Designing an antibody Fv against NrdH-redoxin

This site on a Bacillaceae NrdH-redoxin poses a problem of mixed chemistry. Its helices display greasy leucines and aromatic rings next to polar asparagines, and its loops add lysines. A binder has to cover the nonpolar surface without leaving polar groups buried and unpaired.

Target sequence: MKKEVIIYTTTLCSVCAMVKTFFTNLNIPFQEVNIDFNPLAMVKLVSKTFRLTVPQTNINGEWVFGFNPGLMLEKWNALIK

Starting Fv: VH: QVQLQQSDAELVKPGASVKISCKASGYTFTNYVMHWVKQKPEQGLEWIGYIFVATGFTKYNEKFKGKATLTADKSSSTAYMQLNSLTSEDSAVYFCKMNALDYWGQGTTLTVSS VL: DIVMTQSQKFMSTSLGNRVSVTCKASQNIQSFLAWFQQKPGQSPKTLIYSATSRHSGVPDRFTGSGSGTDFTLTINNVQSEDLAEYFCQQYYDQNFTFGGGTKLEIK

This is the structural model for those sequences.
């Protein structure tokens, strides 16, 4: 399985910007999904996590909420079978 | 222009500590991660760790935990690496490196001499 | 730890030739591999990231290839300024490890 990072964001989210900056500086590629203009993505996100706050980051199928670099790296480094 | 200017070469005795500096200019220091790398001629390059300057979050290579301590001073745009309990095995060239923009400092030669 | 092996420590070639520097990872690292060039007395310089992507300002005679465990840096039309040591580095597990290096000599 390939490593994957998806960051769910809104416009003008400073914590989201910090998460993106952290991954960029570590050369960890990510896809950004801005939910302000994507109601399908918003509904899918809430149906999976039951949370409306951002950032919510899916790392290799695991969720990390907010800016939590220790947990983000733990999930990034975890092997996927 | 982005520059990483490291402190001058050090000659120190075993058992001492040293603090190597890396002064950044030409970019917003707090927005980036600063890496540190050790180079020995016959053993090549080893990653020591990094600091995410905005938050002070650090990650270390396990081999260097207890040996190296990474800090940053936002007001002077300077990153620091302190090396403790020096031995001859710590004699090397040490680089700071800005990963996102991929700029390397010029290197700091550390010589630990008995 | 992920071990990066560069089996050739020294290589010698002539101007205009094509050379390939190899790097092998001890496990699948996908494409999370970078190549660095270090000229004598200088700091390292990034040539390639993501296994195949040239860094800004790097001549197109430098190409990276491979994925998984086997990676190659190819230098086409070797120039005199390519006299350097070449290192691979993985960033797959964020415990960055380097290959032992390959010194390129130019006859």
């Amino acid at each position: 399985m390939k490593k994957e990072v998806i960051i769910y964001t809104t416009t003008l989210c400073s914590v989201c910007a910090m998460v993106k900056t952290f991954f960029t500086n570590l050369n960890i590629p990510f896809q950004e999904v801005n939910i302000d203009f994507n109601p399908l993505a918003m509904v899918k996100l809430v149906s999976k996590t039951f949370r409306l706050t951002v950032p919510q980051t899916n790392i290799n199928g695991e969720w990390v909420f907010g800016f939590n670099p220790g947990l983000m790296l733990e999930k990034w480094n975890a092997l996927i079978k | 222009q982005v520059q990483l200017q490291q402190s001058d070469a050090e000659l120190v005795k075993p058992g001492a500590s040293v603090k190597i500096s890396c002064k950044a200019s030409g970019y917003t220091f707090t927005n980036y991660v600063m890496h540190w790398v050790k180079q020995k001629p016959e053993q090549g390059l080893e990653w020591i760790g990094y600091i995410f300057v905005a938050t002070g979050f650090t990650k270390y290579n396990e081999k260097f935990k207890g040996k190296a301590t990474l800090t940053a001073d936002k007001s002077s745009s300077t990153a620091y690496m302190q090396l403790n309990s020096l031995t001859s095995e710590d004699s090397a060239v040490y680089f700071c490196k800005m990963n996102a923009l991929d700029y390397w400092g010029q290197g700091t030669t550390l010589t630990v001499s008995s | 730890d992920i071990v990066m092996t560069q089996s050739q420590k020294f290589m010698s070639t002539s101007l205009g030739n094509r050379v390939s520097v190899t790097c092998k990872a001890s496990q699948n690292i996908q494409s999370f591999l970078a190549w660095f060039q270090q000229k004598p007395g200088q700091s390292p310089k990034t040539l390639i990231y993501s296994a195949t992507s040239r860094h800004s300002g790097v001549p197109d005679r430098f190409t990276g290839s491979g994925s998984g465990t086997d990676f190659t840096l190819t230098i086409n039309n070797v120039q005199s300024e390519d006299l350097a040591e070449y290192f691979c580095q993985q960033y797959y597990d964020q415990n960055f490890t380097f290959g032992g290096g390959t010194k390129l000599e130019i006859k």

HC and LC mark the binder's heavy and light chains, and numbering runs sequentially along each chain rather than by an antibody convention. Every structure here is a computed model, so each effect on binding is a prediction, not a measurement. Each variant is built on the running best and compared with it, beginning with the starting design.

1. What does LC F32K, in CDR-L1, do to the predicted strength of the complex? Result: It weakens it greatly. The phenylalanine rests against target P29 and W76, and with lysine the model finds no reliable binding arrangement. A flexible, charged side chain is probably a poor substitute for a flat ring on this nonpolar patch.

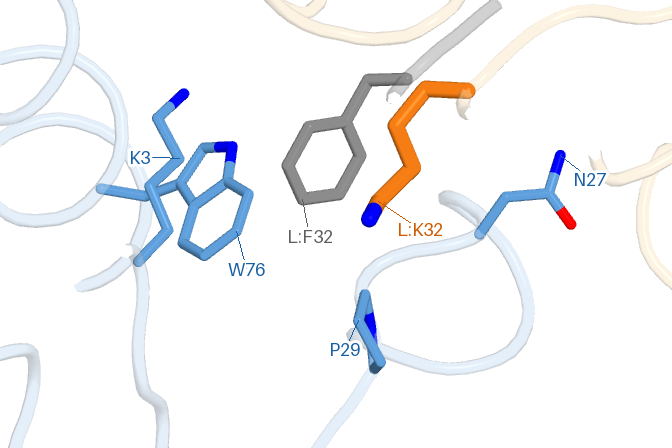
LC F32K is shown near target K3, N27, P29 and W76, with the old side chain gray, the new one orange and target residues blue. Dashes in these pictures mark polar contacts in a single prediction; a bond that most other predictions lack is treated as absent in the text.

2. What happens to modelled binding when the binder carries HC Y32F, in CDR-H1? Result: Binding probably stays level. Either ring only grazes target N25, which suggests that the hydroxyl contributes little. A new contact between HC L101 and target N27 brings no clear benefit, and the tyrosine stays.

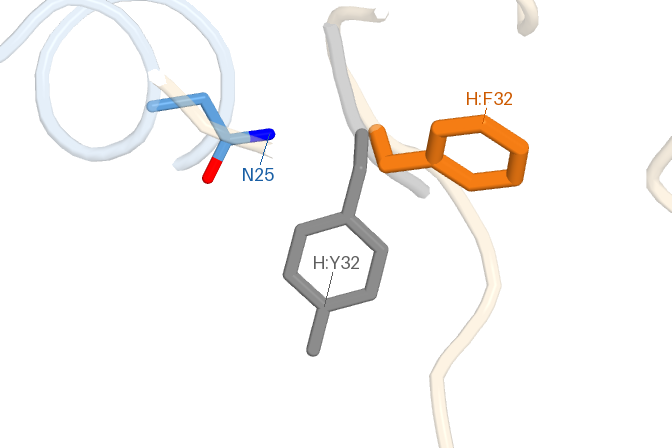
HC Y32F is shown with target N25.

3. Up, down or flat: how does HC Y50V, in CDR-H2, affect predicted binding? Result: Down, sharply. The tyrosine lies against target L26, whereas the valine variant cannot be placed on the target with confidence. Valine is hydrophobic, but probably too short to fill the space of a ring.

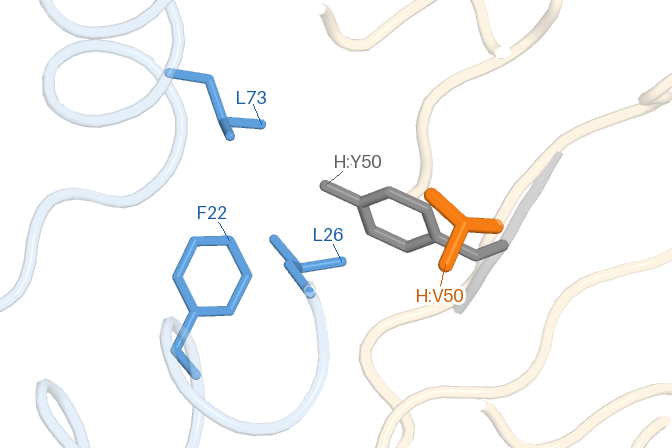
HC Y50V is laid onto the earlier design's pose, with target F22, L26 and L73.

4. Does HC N99T, in CDR-H3, lose or gain predicted affinity relative to the running best? Result: It loses affinity. The asparagine hydrogen-bonds to the backbone of target N25, and the threonine variant has no dependable docked structure. Threonine is also polar, but its shorter, branched shape may not suit this spot.

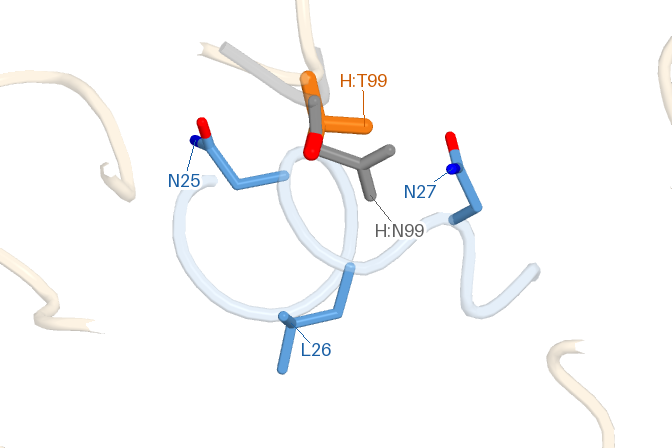
HC N99T is shown with target N25, L26 and N27.

5. How is predicted binding affected by HC H35N, in CDR-H1? Result: It isn't, really. The histidine only skims target N25 and L26, and the asparagine makes no consistent contact. So light a touch seems to cost little when lost. The running best is unchanged.

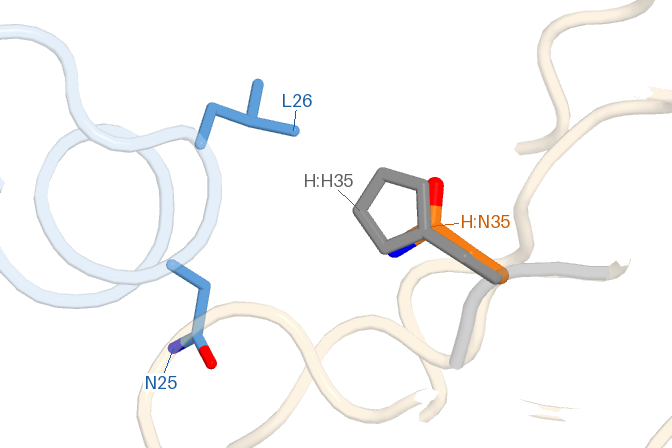
HC H35N is shown with target N25 and L26.

6. Would LC D93N, in CDR-L3, be considered an affinity-maturing change? Result: No, predicted affinity stays flat. Both residues hydrogen-bond to target N77 through their own backbone, which may explain why removing the charge matters little. LC Q30 loses contact with target K2 at no evident cost. The aspartate stays.

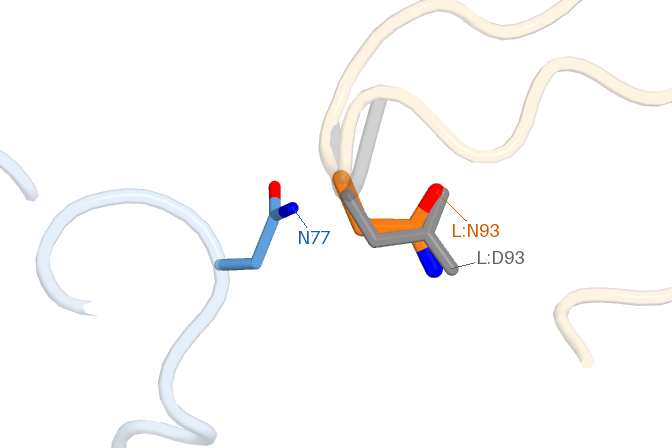
LC D93N is shown with target N77.

7. What does LC Q94T, in CDR-L3, do to the modelled complex? Result: It strengthens it. The glutamine hydrogen-bonds to the backbone of target L26 and touches target I28. The threonine instead sits against target L73 and hydrogen-bonds to target N77 through both backbone and side chain. Its methyl and hydroxyl plausibly suit this meeting of nonpolar and polar surface. Nearby, LC Y92 gains a backbone hydrogen bond to target K3, and LC D93 trades its bond to target N77 for simple packing, while HC V33 loses contact with target L26. This variant becomes the running best.

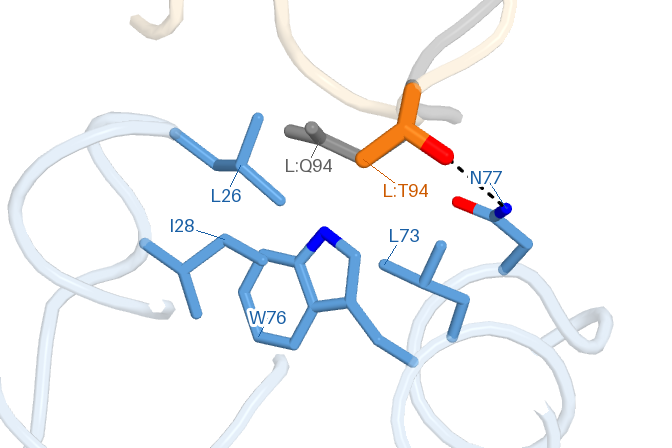
LC Q94T is shown with target L26, I28, L73, W76 and N77.

8. What happens to predicted binding when the binder carries HC K59M, in CDR-H2? Result: Binding probably deteriorates. Lysine and methionine both lean on target L73, so the contacts do not explain the loss. A greasier side chain beside a leucine is no guarantee of improvement.

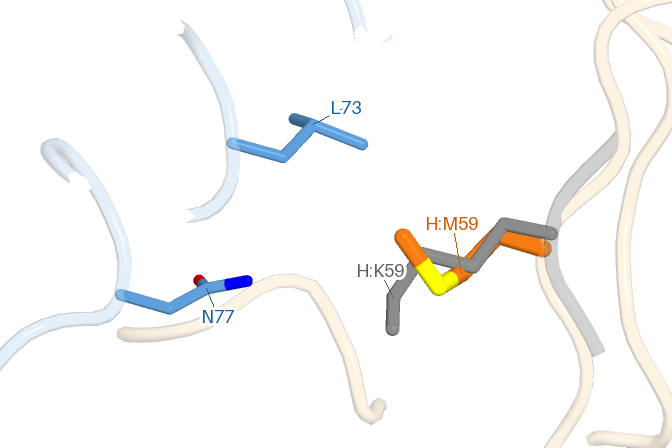
HC K59M is shown with target L73 and N77.

9. Up, down or flat: how does HC N99H, in CDR-H3, affect predicted binding? Result: Down. In the running best, the asparagine now only brushes target N25. Histidine presses against target N25 and N27 and hydrogen-bonds to the backbone of target T24, while LC Q30 gains a bond to the backbone of target M1. However, HC N31 loses its backbone hydrogen bond to target N25, and HC F52 leaves target T21. The ring may make its contacts at its neighbours' expense. With threonine also faring worse, this position appears sensitive to shape.

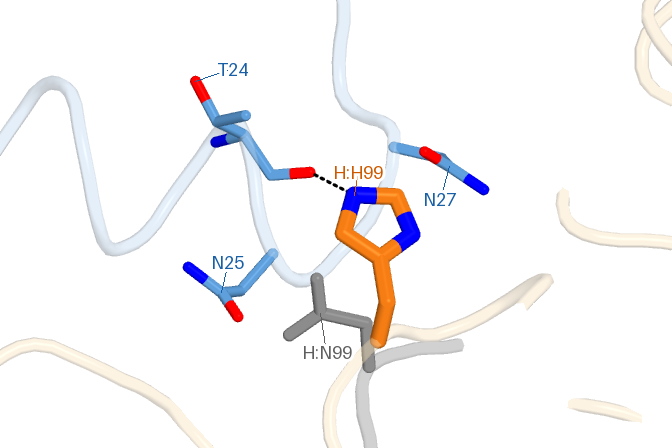
HC N99H is shown with target T24, N25 and N27.

10. Does HC Y32H, in CDR-H1, lose or gain predicted affinity? Result: Neither gain nor loss. The tyrosine now sits against target N25, and histidine scarcely reaches it. As with phenylalanine, the position seems to tolerate a different ring. The tyrosine is kept.

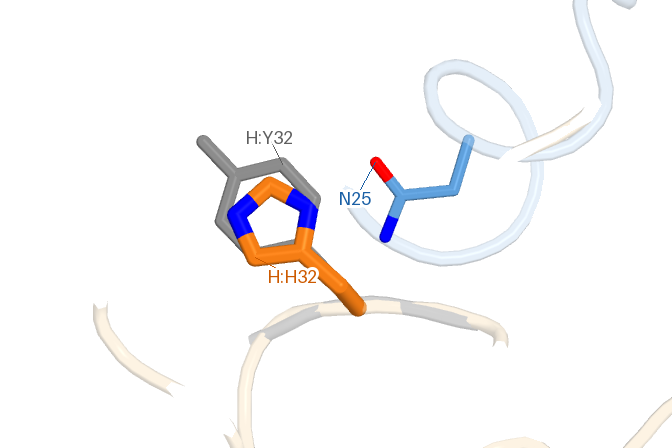
HC Y32H is shown with target N25.

11. How is predicted binding affected by HC L101H, in CDR-H3? Result: Negatively. Neither residue keeps a stable contact with the target, so the interface offers no direct explanation. The leucine may help support the loop or the pairing of the two chains.

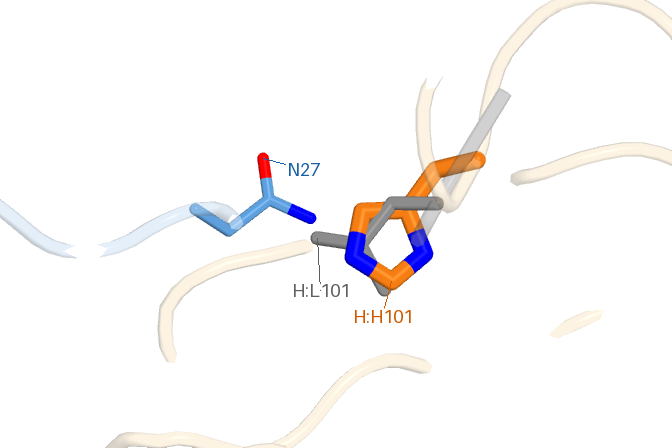
HC L101H is shown with target N27.

12. Would LC Y91S, in CDR-L3, count as affinity maturation? Result: No, it is predicted to erode affinity. The tyrosine lies against target N27, while the small serine makes only glancing contact with target N27 and W76. HC F52 also loses target T21, and LC D93 loses target N77. Removing the ring probably leaves a gap and loosens the wider fit.

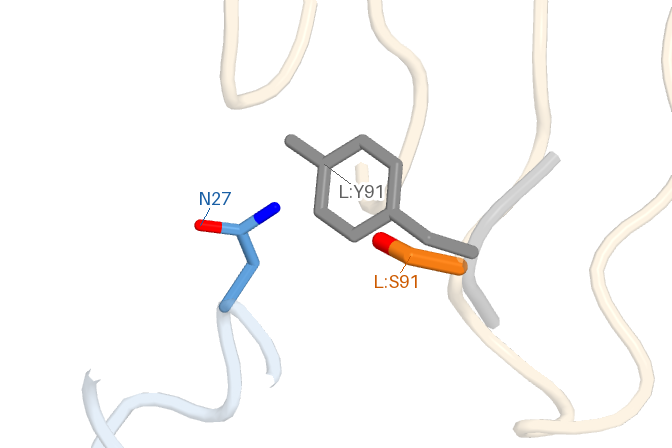
LC Y91S is shown with target N27.

13. What does HC Y50F, in CDR-H2, do to the predicted strength of the complex? Result: It strengthens it greatly. Tyrosine contacts target L26, but phenylalanine nestles among target F22, L26 and L73. Dropping the hydroxyl probably lets the ring settle into this hydrophobic cluster without burying a polar group, while keeping the bulk that valine lacks. This variant becomes the running best.

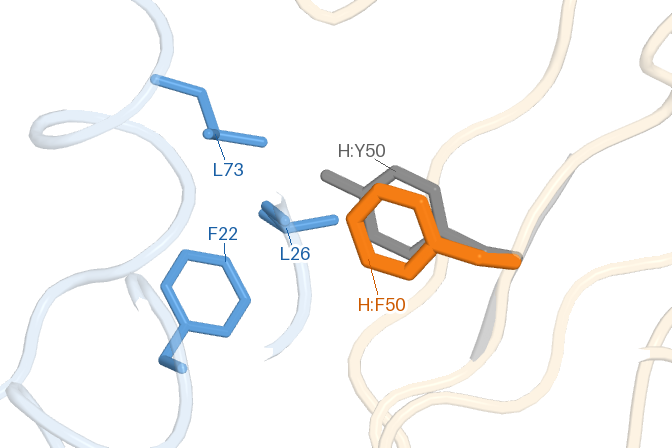
HC Y50F is shown with target F22, L26 and L73.

14. What happens to modelled binding when the binder carries LC T94D, in CDR-L3? Result: Binding probably deteriorates severely. The threonine touches target L73 and hydrogen-bonds to target N77, but with aspartate no trustworthy complex emerges. Aspartate lacks the methyl and would put a charge beside the leucine, which is likely costlier than neutral glutamine or threonine.

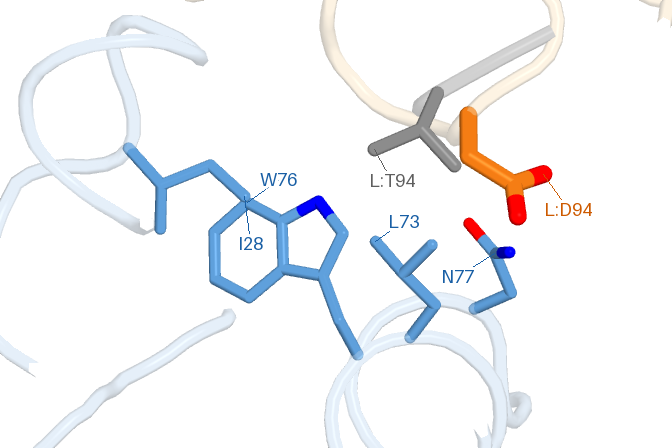
LC T94D is shown with target I28, L73, W76 and N77.

15. Up, down or flat: how does HC F50P, in CDR-H2, affect predicted binding? Result: Down, steeply. Phenylalanine fills the space between target F22, L26 and L73, and the proline variant settles into no convincing position. Like valine, proline is probably too small, and it may also distort the backbone.

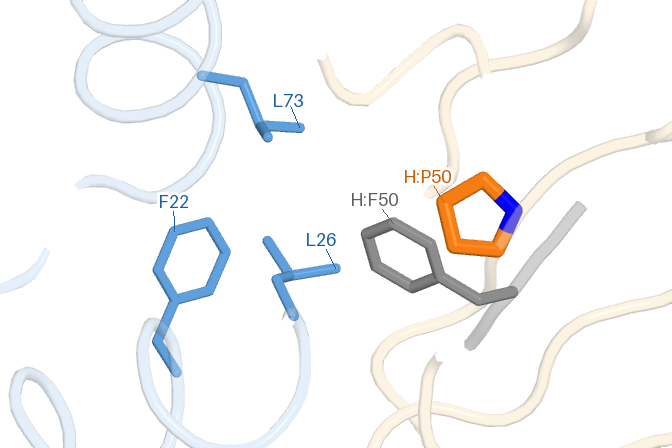
HC F50P is shown with target F22, L26 and L73.

The best design overall carries LC Q94T/HC Y50F. It is predicted to bind far better than the start, although its interface is modelled with only moderate confidence.

Final Fv: VH: QVQLQQSDAELVKPGASVKISCKASGYTFTNYVMHWVKQKPEQGLEWIGFIFVATGFTKYNEKFKGKATLTADKSSSTAYMQLNSLTSEDSAVYFCKMNALDYWGQGTTLTVSS VL: DIVMTQSQKFMSTSLGNRVSVTCKASQNIQSFLAWFQQKPGQSPKTLIYSATSRHSGVPDRFTGSGSGTDFTLTINNVQSEDLAEYFCQQYYDTNFTFGGGTKLEIK

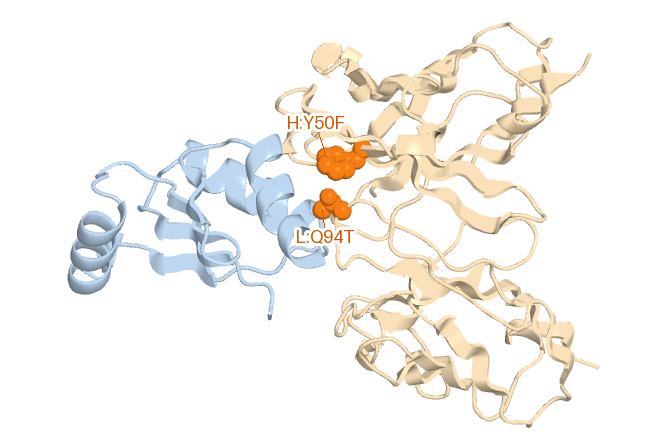
The whole final complex is shown with the target pale blue, the binder pale orange and the side chains that differ from the start as orange spheres.

The predictions favor aromatic cover for the target's hydrophobic surface. Phenylalanine at HC 50 suits target F22, L26 and L73, and LC F32 suits target P29 and W76. HC F52, HC F57 and LC F96 extend this cover in the model, though no variant tests them.

At the polar edges, the predictions favor a small, neutral threonine at LC 94 to bridge target L73 and N77, a tyrosine at LC 91 against target N27, and asparagine at HC 99 beside target N25. They also favor keeping HC K59 and HC L101, for reasons the contacts leave open. HC 32, HC 35 and LC 93 tolerate the modest swaps tried. They disfavor a charge at LC 32 or LC 94, a small side chain at HC 50 or LC 91, and a hydroxyl on the ring at HC 50.